# Fitting a helical minibinder to ArsD

How can a small helical protein hold a surface where nonpolar side chains lie among charged and polar ones? It must cover the nonpolar atoms without leaving their polar neighbours cut off from both water and hydrogen-bond partners. A 64-residue minibinder faced this problem on bacterial ArsD, the arsenical resistance operon trans-acting repressor. All structures and binding effects described here were predicted by computer, not measured at the bench.

Target sequence: MTELTVFDPPQCCSTGVCGPSVDPKLSKLAADLDWVKKQGVSVIRYNLSQQPGAFVENATVKDILQRRGEDALPVFLVDGEVMSQGSYPDRQALAAWVGIKAESADTESAGGCGGNDQSPGSGCC

Starting binder: GNSYEINEMLEIIMRIIIRQFPHLSKKFKKIAIRKFEELKRKYKDPNIIVRKFWAILKKLAAQQ

Predicted structure:
């Protein structure tokens, strides 16, 4: 029972004070995390604007933020072990961390005839 | 852990949140910092402190 936990930086849209359009990296990450979740992985996300208590109570994240501040976010943990900090992983990195196959990350997002298939089969979705 | 570590973490979080308002004047940022100290004295729960601090910053930004 693998758990991926993500500690996100504050998101300006949740505060009502937003700059220009949403960063495409955030949209891709959301899709990739949804894909990981569909593979049967428990995915939990906290962000600093909505769940600061989770940051304070996680000793690993607290230590990282004390040393690096905002530059340490996002922090990715698998079963409590830090896999990444300060950068956004691609789907292949996420899959490797949680022990699943990312057969074809670009085709898997659509569930196409290639690569929709271990959780969902090999066919087209 | 202890109150020193929690207070240090709240200071870090406060500074991260203030950076989300880059157009806020230096004068209003000083006001915001003072308000954050008041929130820390009034409340114990970090979620409440930070939620109220966001509301304060939004009000200050709207006044500018």

Each variant was made from, and compared with, the current lead, meaning the best design up to that point. Mutations always refer to the binder.

## Helix 1 and its flanking loops

The first variant was p.Met9Glu/p.Phe21Leu. Binder Met9 had rested against target Phe55, Val56, Lys62 and Leu65, and binder Phe21 against target Val17. The pair ranked worse, and the binder could not be placed reliably. A charge among nonpolar residues was a plausible cause, but the two effects could not be separated.

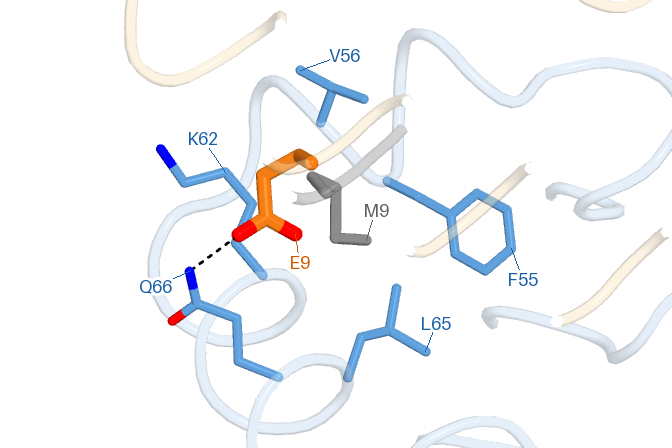
The p.Met9Glu mutation beside target Phe55, Val56, Lys62, Leu65 and Gln66, with the old side chain gray, the new one orange and target residues blue. These views use one predicted model apiece and draw its polar contacts as dashes; the text counts only contacts that most of the models share.

In p.Gly1Ser/p.Arg19His, the original glycine had no consistent partner, and the arginine only grazed target Glu70. This variant ranked far better and became the current lead. Binder Ser1 brushed target Lys62, while binder His19 formed a hydrogen bond with target Glu70. That bond may have helped, although neither mutation was tested alone.

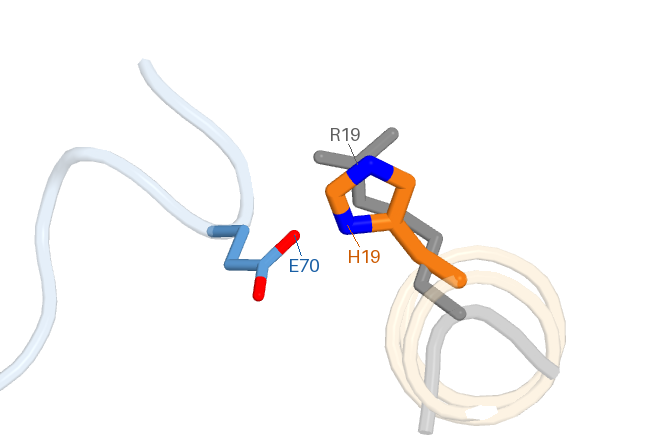
The p.Arg19His mutation beside target Glu70.

Next, p.Met9Val replaced a methionine that now lay against target Val56, Lys62, Leu65 and Gln66. It was expected to reduce affinity. Valine retained only target Lys62 and Gln66, suggesting that its short, branched side chain could not reach the nonpolar residues.

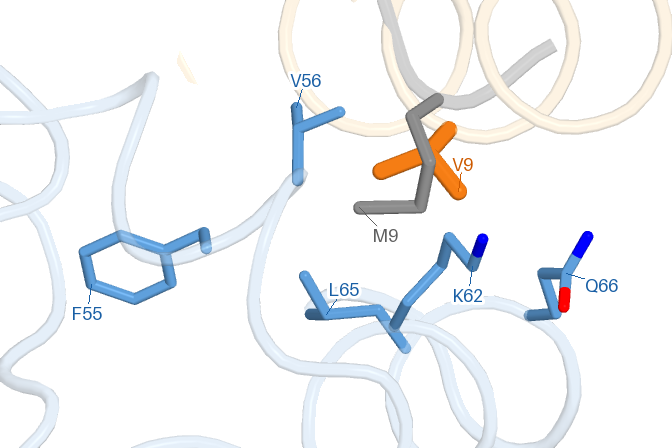
The p.Met9Val mutation with target Phe55, Val56, Lys62, Leu65 and Gln66.

At the binder's N terminus, p.Ser1Tyr changed the serine that lightly touched target Lys62. The result ranked far worse. Tyrosine found no lasting partner, but the loss of so faint a contact hardly explained the size of the drop.

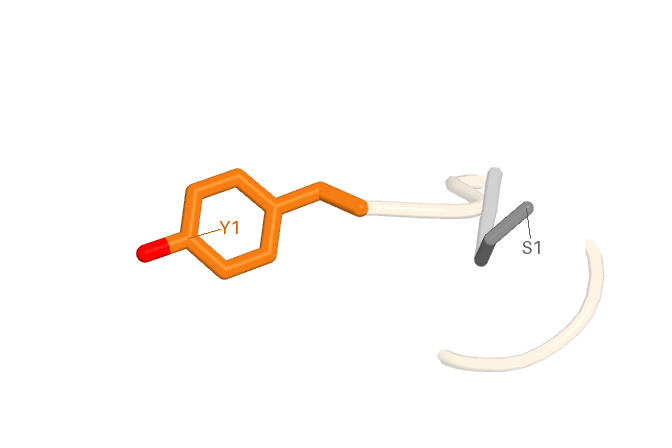
The p.Ser1Tyr mutation, with the old binder laid onto the new pose and no target residue near enough to draw.

Binder Ile16 sat against target Pro10, Leu48 and Glu70 before p.Ile16Arg was introduced. A large reduction in affinity was expected, and no dependable binding pose emerged. Despite the nearby glutamate, a long, charged side chain probably suited this partly nonpolar patch poorly.

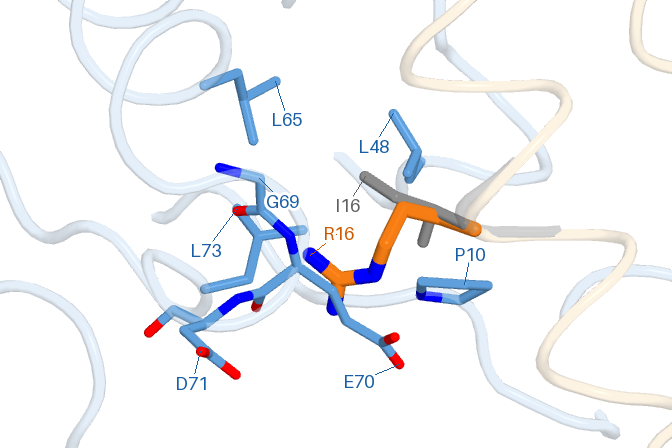
The p.Ile16Arg variant laid onto the earlier design's pose, near target residues including Pro10, Leu48, Leu65 and Glu70.

The single mutation p.Met9Glu altered the side chain spanning target Val56, Lys62, Leu65 and Gln66. It ranked far worse. Glutamate still met target Val56 and Lys62, but any attraction to the lysine apparently failed to repay the cost of partly removing a carboxylate from water.

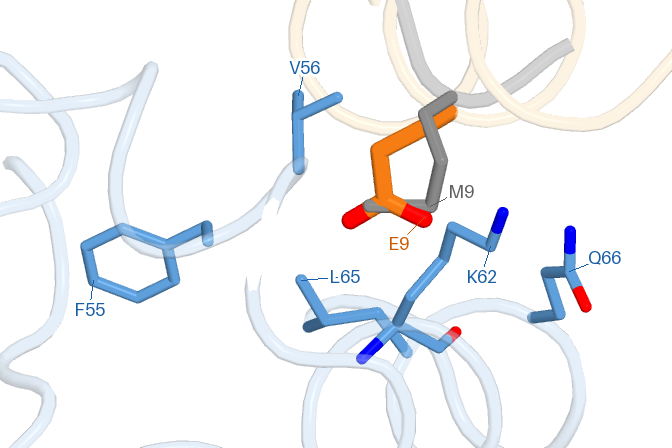
The p.Met9Glu mutation among target Phe55, Val56, Lys62, Leu65 and Gln66.

## Helix 3 alongside helix 1

On helix 3, p.Ala55Asp replaced an alanine that made no regular contact with ArsD. The ranking was essentially unchanged, so the current lead stayed. Aspartate also found no partner, which probably explained the tolerance, although binder Phe21 gained a contact with target Thr15.

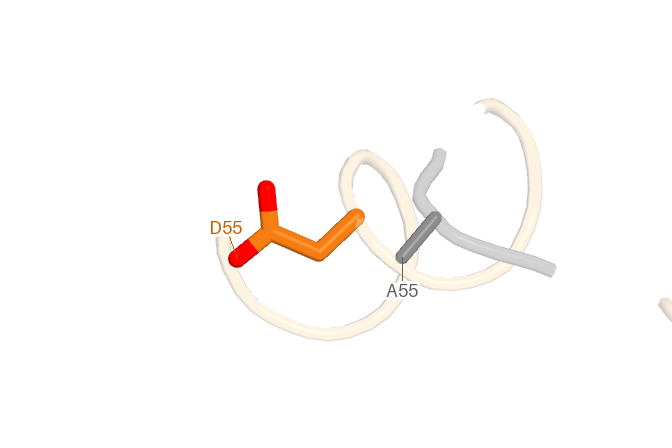
The p.Ala55Asp mutation, with no target residue close enough to show.

The variant p.Met9Ala/p.Asn47Met involved both helices. Binder Met9 had covered target Val56, Lys62, Leu65 and Gln66, while binder Asn47 touched target Pro52 and hydrogen-bonded to the backbone of target Gly53. Together the mutations were expected to reduce affinity greatly, and the binder's placement became uncertain. Lost packing, a lost hydrogen bond or both could have been responsible.

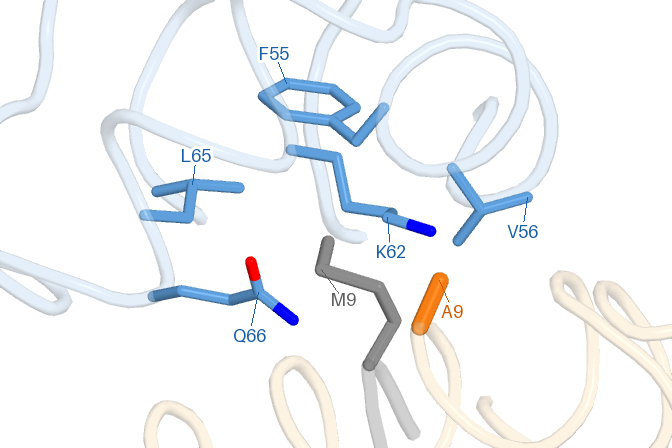
The p.Met9Ala mutation facing target Phe55, Val56, Lys62, Leu65 and Gln66.

## Along the face of helix 1

With p.Ile13Ser, a small polar residue replaced an isoleucine that leaned on target Leu48. This variant ranked far worse. Serine still touched that leucine, but the pose shifted. Binder Ile6, Met9 and Ile12 lost target Val56, Lys62 and Gln66, respectively, while binder Glu5, Met9 and Ile17 picked up target Val56, Leu48 and Pro10. Isoleucine's bulk may have set how the helix lay.

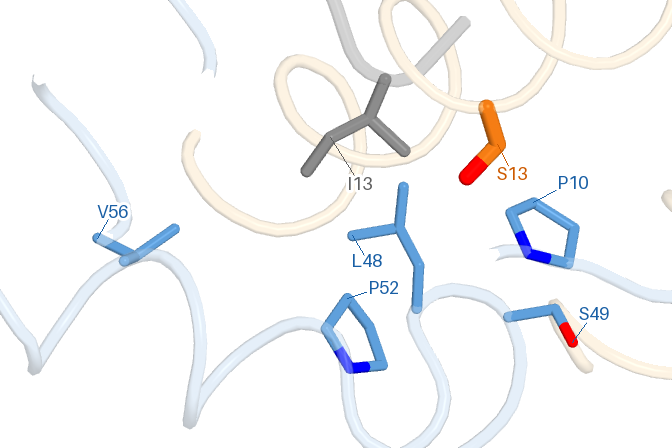
The p.Ile13Ser mutation with target Pro10, Leu48, Ser49, Pro52 and Val56.

Its neighbour, binder Ile12, rested on target Gln66 and was changed by p.Ile12Tyr. Affinity was expected to fall sharply. No convincing pose was found, perhaps because the aromatic ring needed more room than the interface offered.

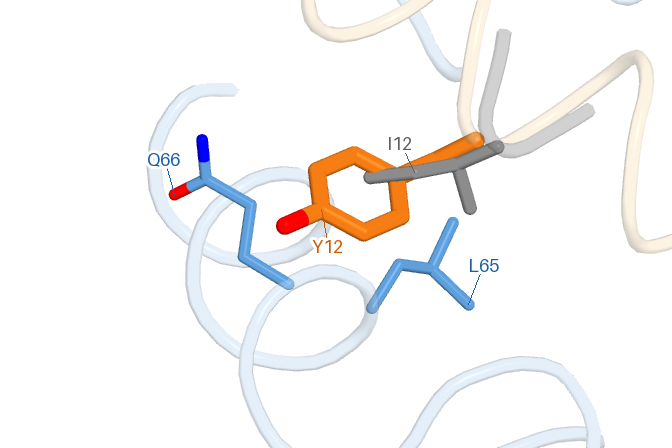
The p.Ile12Tyr mutation beside target Leu65 and Gln66.

The mutation p.Ile16Ala shortened the side chain that met target Pro10, Leu48 and Glu70. It ranked worse. Alanine kept contact with the glutamate and made a backbone hydrogen bond to it, but no longer reached the proline or leucine. Taken with the arginine variant, this suggested a need for nonpolar bulk.

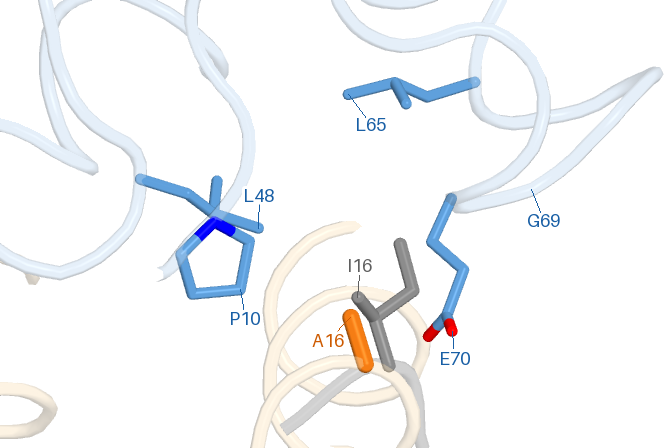
The p.Ile16Ala mutation with target Pro10, Leu48, Leu65, Gly69 and Glu70.

A charge reversal, p.Glu8Lys, replaced a glutamate that hydrogen-bonded to target Gln66. It was expected to enhance affinity and was carried into the current lead. Lysine only skimmed that glutamine, but binder Asn47 gained contact with target Gln51, and binder Arg51 settled against target Gln50, hydrogen-bonding to its backbone. The benefit may therefore have arisen indirectly, through helix 3.

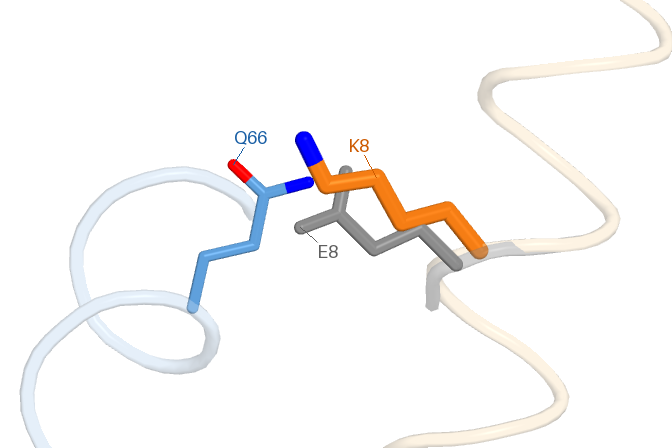
The p.Glu8Lys mutation beside target Gln66.

In p.Met9Trp, an aromatic side chain replaced the methionine lying across target Val56, Lys62, Leu65 and Gln66. The variant ranked far worse and lacked a trustworthy pose. The broad, rigid indole probably could not follow the contour that flexible methionine did.

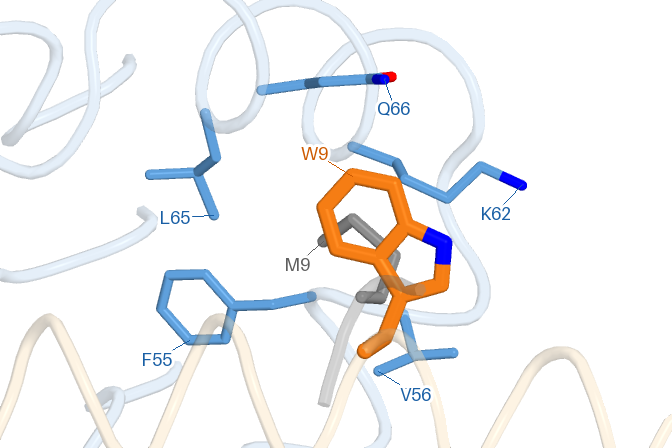
The p.Met9Trp mutation among target Phe55, Val56, Lys62, Leu65 and Gln66.

Binder Glu5 made only glancing contact with target Lys62 and Gln66. Its mutation, p.Glu5Asn, was expected to reduce affinity substantially. Asparagine just reached the lysine. Binder Trp54 gained target Cys12, but binder Met9 lost target Val56, and binder Arg51 lost its packing and hydrogen bond with target Gln50. Glutamate's attraction to the lysine may have helped position the binder.

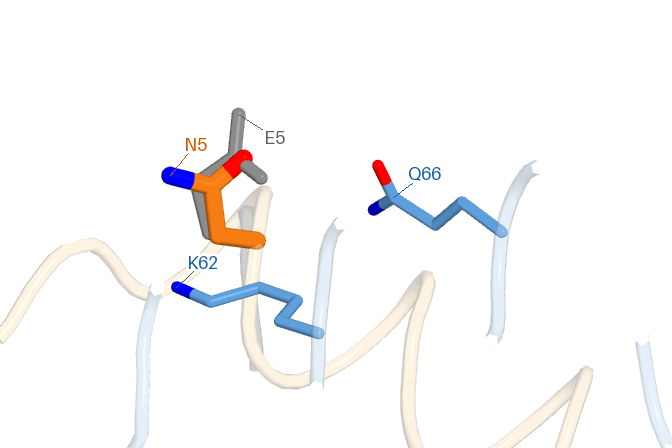
The p.Glu5Asn mutation near target Lys62 and Gln66.

The mutation p.Ile13Val removed one carbon from the side chain touching target Leu48. It ranked far worse. Valine kept that contact and binder His19 gained packing against target Glu70, but binder Met9, Asn47 and Val50 parted from target Gln66, Gln51 and Ser49, respectively. As with serine, a smaller residue here seemed to disturb the fit elsewhere.

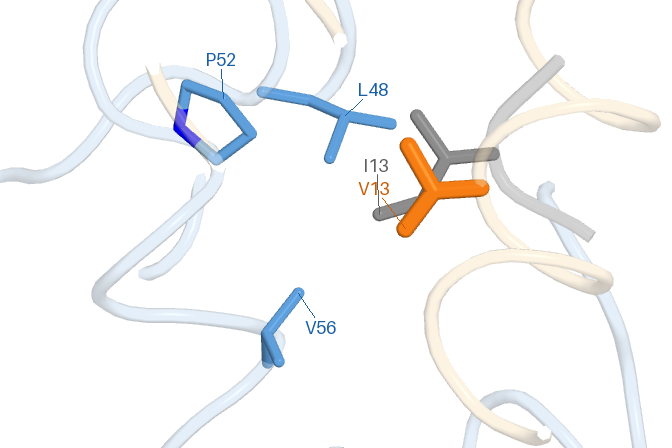
The p.Ile13Val mutation with target Leu48, Pro52 and Val56.

## The target surface from Pro52 to Gln66

Near the start of helix 3, p.Pro46Val replaced a proline in marginal contact with target Pro52 and Gly53. The variant ranked better and became the current lead. Valine sat more fully against the target proline, although binder Asn47 lost target Gln51. Closer nonpolar packing was a likely reason for the gain.

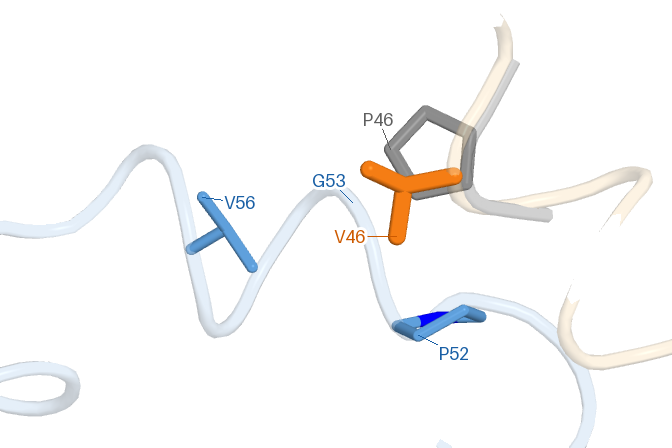
The p.Pro46Val mutation beside target Pro52, Gly53 and Val56.

With p.Met9His, an imidazole took the place of the chain contacting target Val56, Lys62, Leu65 and Gln66. A steep loss of affinity was predicted. Histidine retained only the valine and lysine. Binder Glu5 also lost the hydrogen bond it now made to target Gln66, and binder Ile17 lost target Ser49. A polar ring seemed a poor substitute for a flexible nonpolar chain.

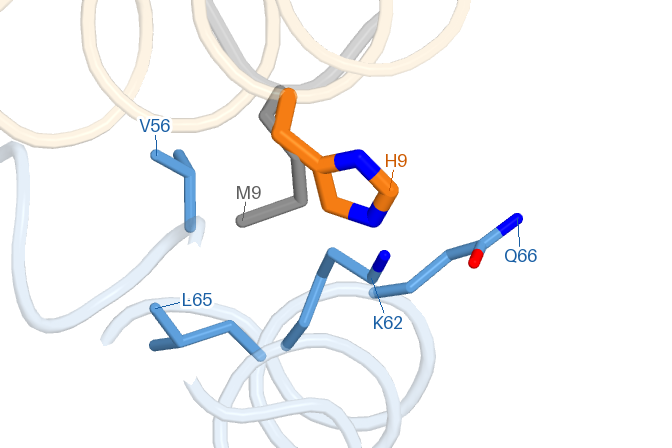
The p.Met9His mutation with target Val56, Lys62, Leu65 and Gln66.

The pair p.Ile12Gln/p.Ile13Ala changed the isoleucines resting on target Gln66 and Leu48, respectively. It ranked far worse. The new glutamine hydrogen-bonded to the backbone of target Leu65, and alanine still touched target Leu48. Binder Met9 traded target Lys62 and Gln66 for Phe55, and binder Glu5 lost its bond to target Gln66. Shrinking position 13 may again have contributed, but its share was not isolated.

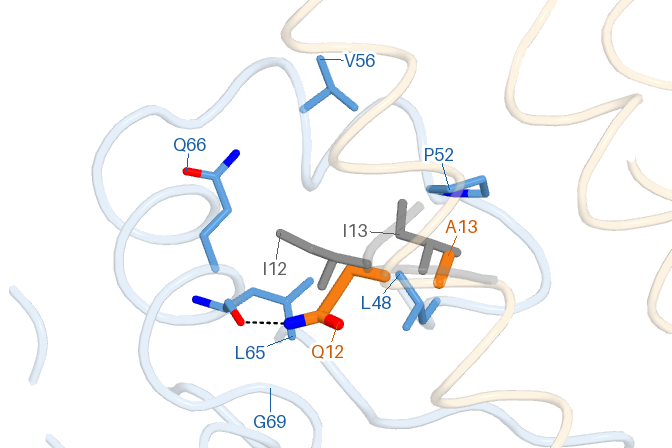
The p.Ile12Gln/p.Ile13Ala pair with target Leu48, Pro52, Val56, Leu65, Gln66 and Gly69.

The mutation p.Val46Leu lengthened the side chain lying on target Pro52. Expected affinity stayed about level, and valine was retained. Leucine reached target Val56 as well as Pro52, suggesting that valine already supplied most of the useful packing.

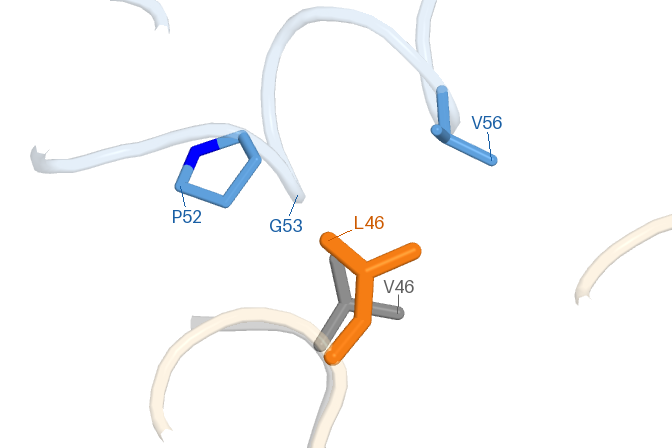
The p.Val46Leu mutation beside target Pro52, Gly53 and Val56.

## The whole interface

The best design overall carried p.Gly1Ser/p.Glu8Lys/p.Arg19His/p.Pro46Val. It ranked far better than the start, and its interface was predicted with confidence.

Final binder: SNSYEINKMLEIIMRIIIHQFPHLSKKFKKIAIRKFEELKRKYKDVNIIVRKFWAILKKLAAQQ

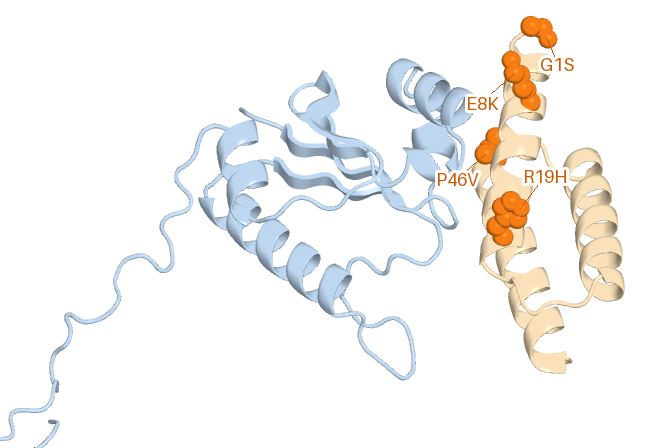
The final complex, with ArsD pale blue, the binder pale orange and side chains that differ from the start as orange spheres.

The predictions favored a closely fitted nonpolar face on binder helix 1. Flexible Met9 spanned target Val56, Lys62, Leu65 and Gln66. Binder Ile12 and Ile13 met target Gln66 and Leu48, while binder Ile16 covered target Pro10, Leu48, Leu65, Gly69 and Glu70. Polar residues flanked this face, with binder Glu5 and Gln20 hydrogen-bonding to target Gln66 and Glu70. Binder Lys8 and the Ser1/His19 pair were also preferred, though none was a main contact in the final complex.

On helix 3, the predictions favored valine or leucine at position 46, against target Pro52. Binder Asn47 and Arg51 bonded to the target backbone at Gly53 and Gln50. Binder Val50 covered target Ser49 and Pro52, and binder Trp54 met target Pro10, Gln11 and Ser49, although neither position was varied.

The changes to avoid, by these predictions, were charged, short or ring-bearing residues at binder position 9, smaller residues at 13, alanine or arginine at 16, tyrosine at 1 or 12, and asparagine at 5.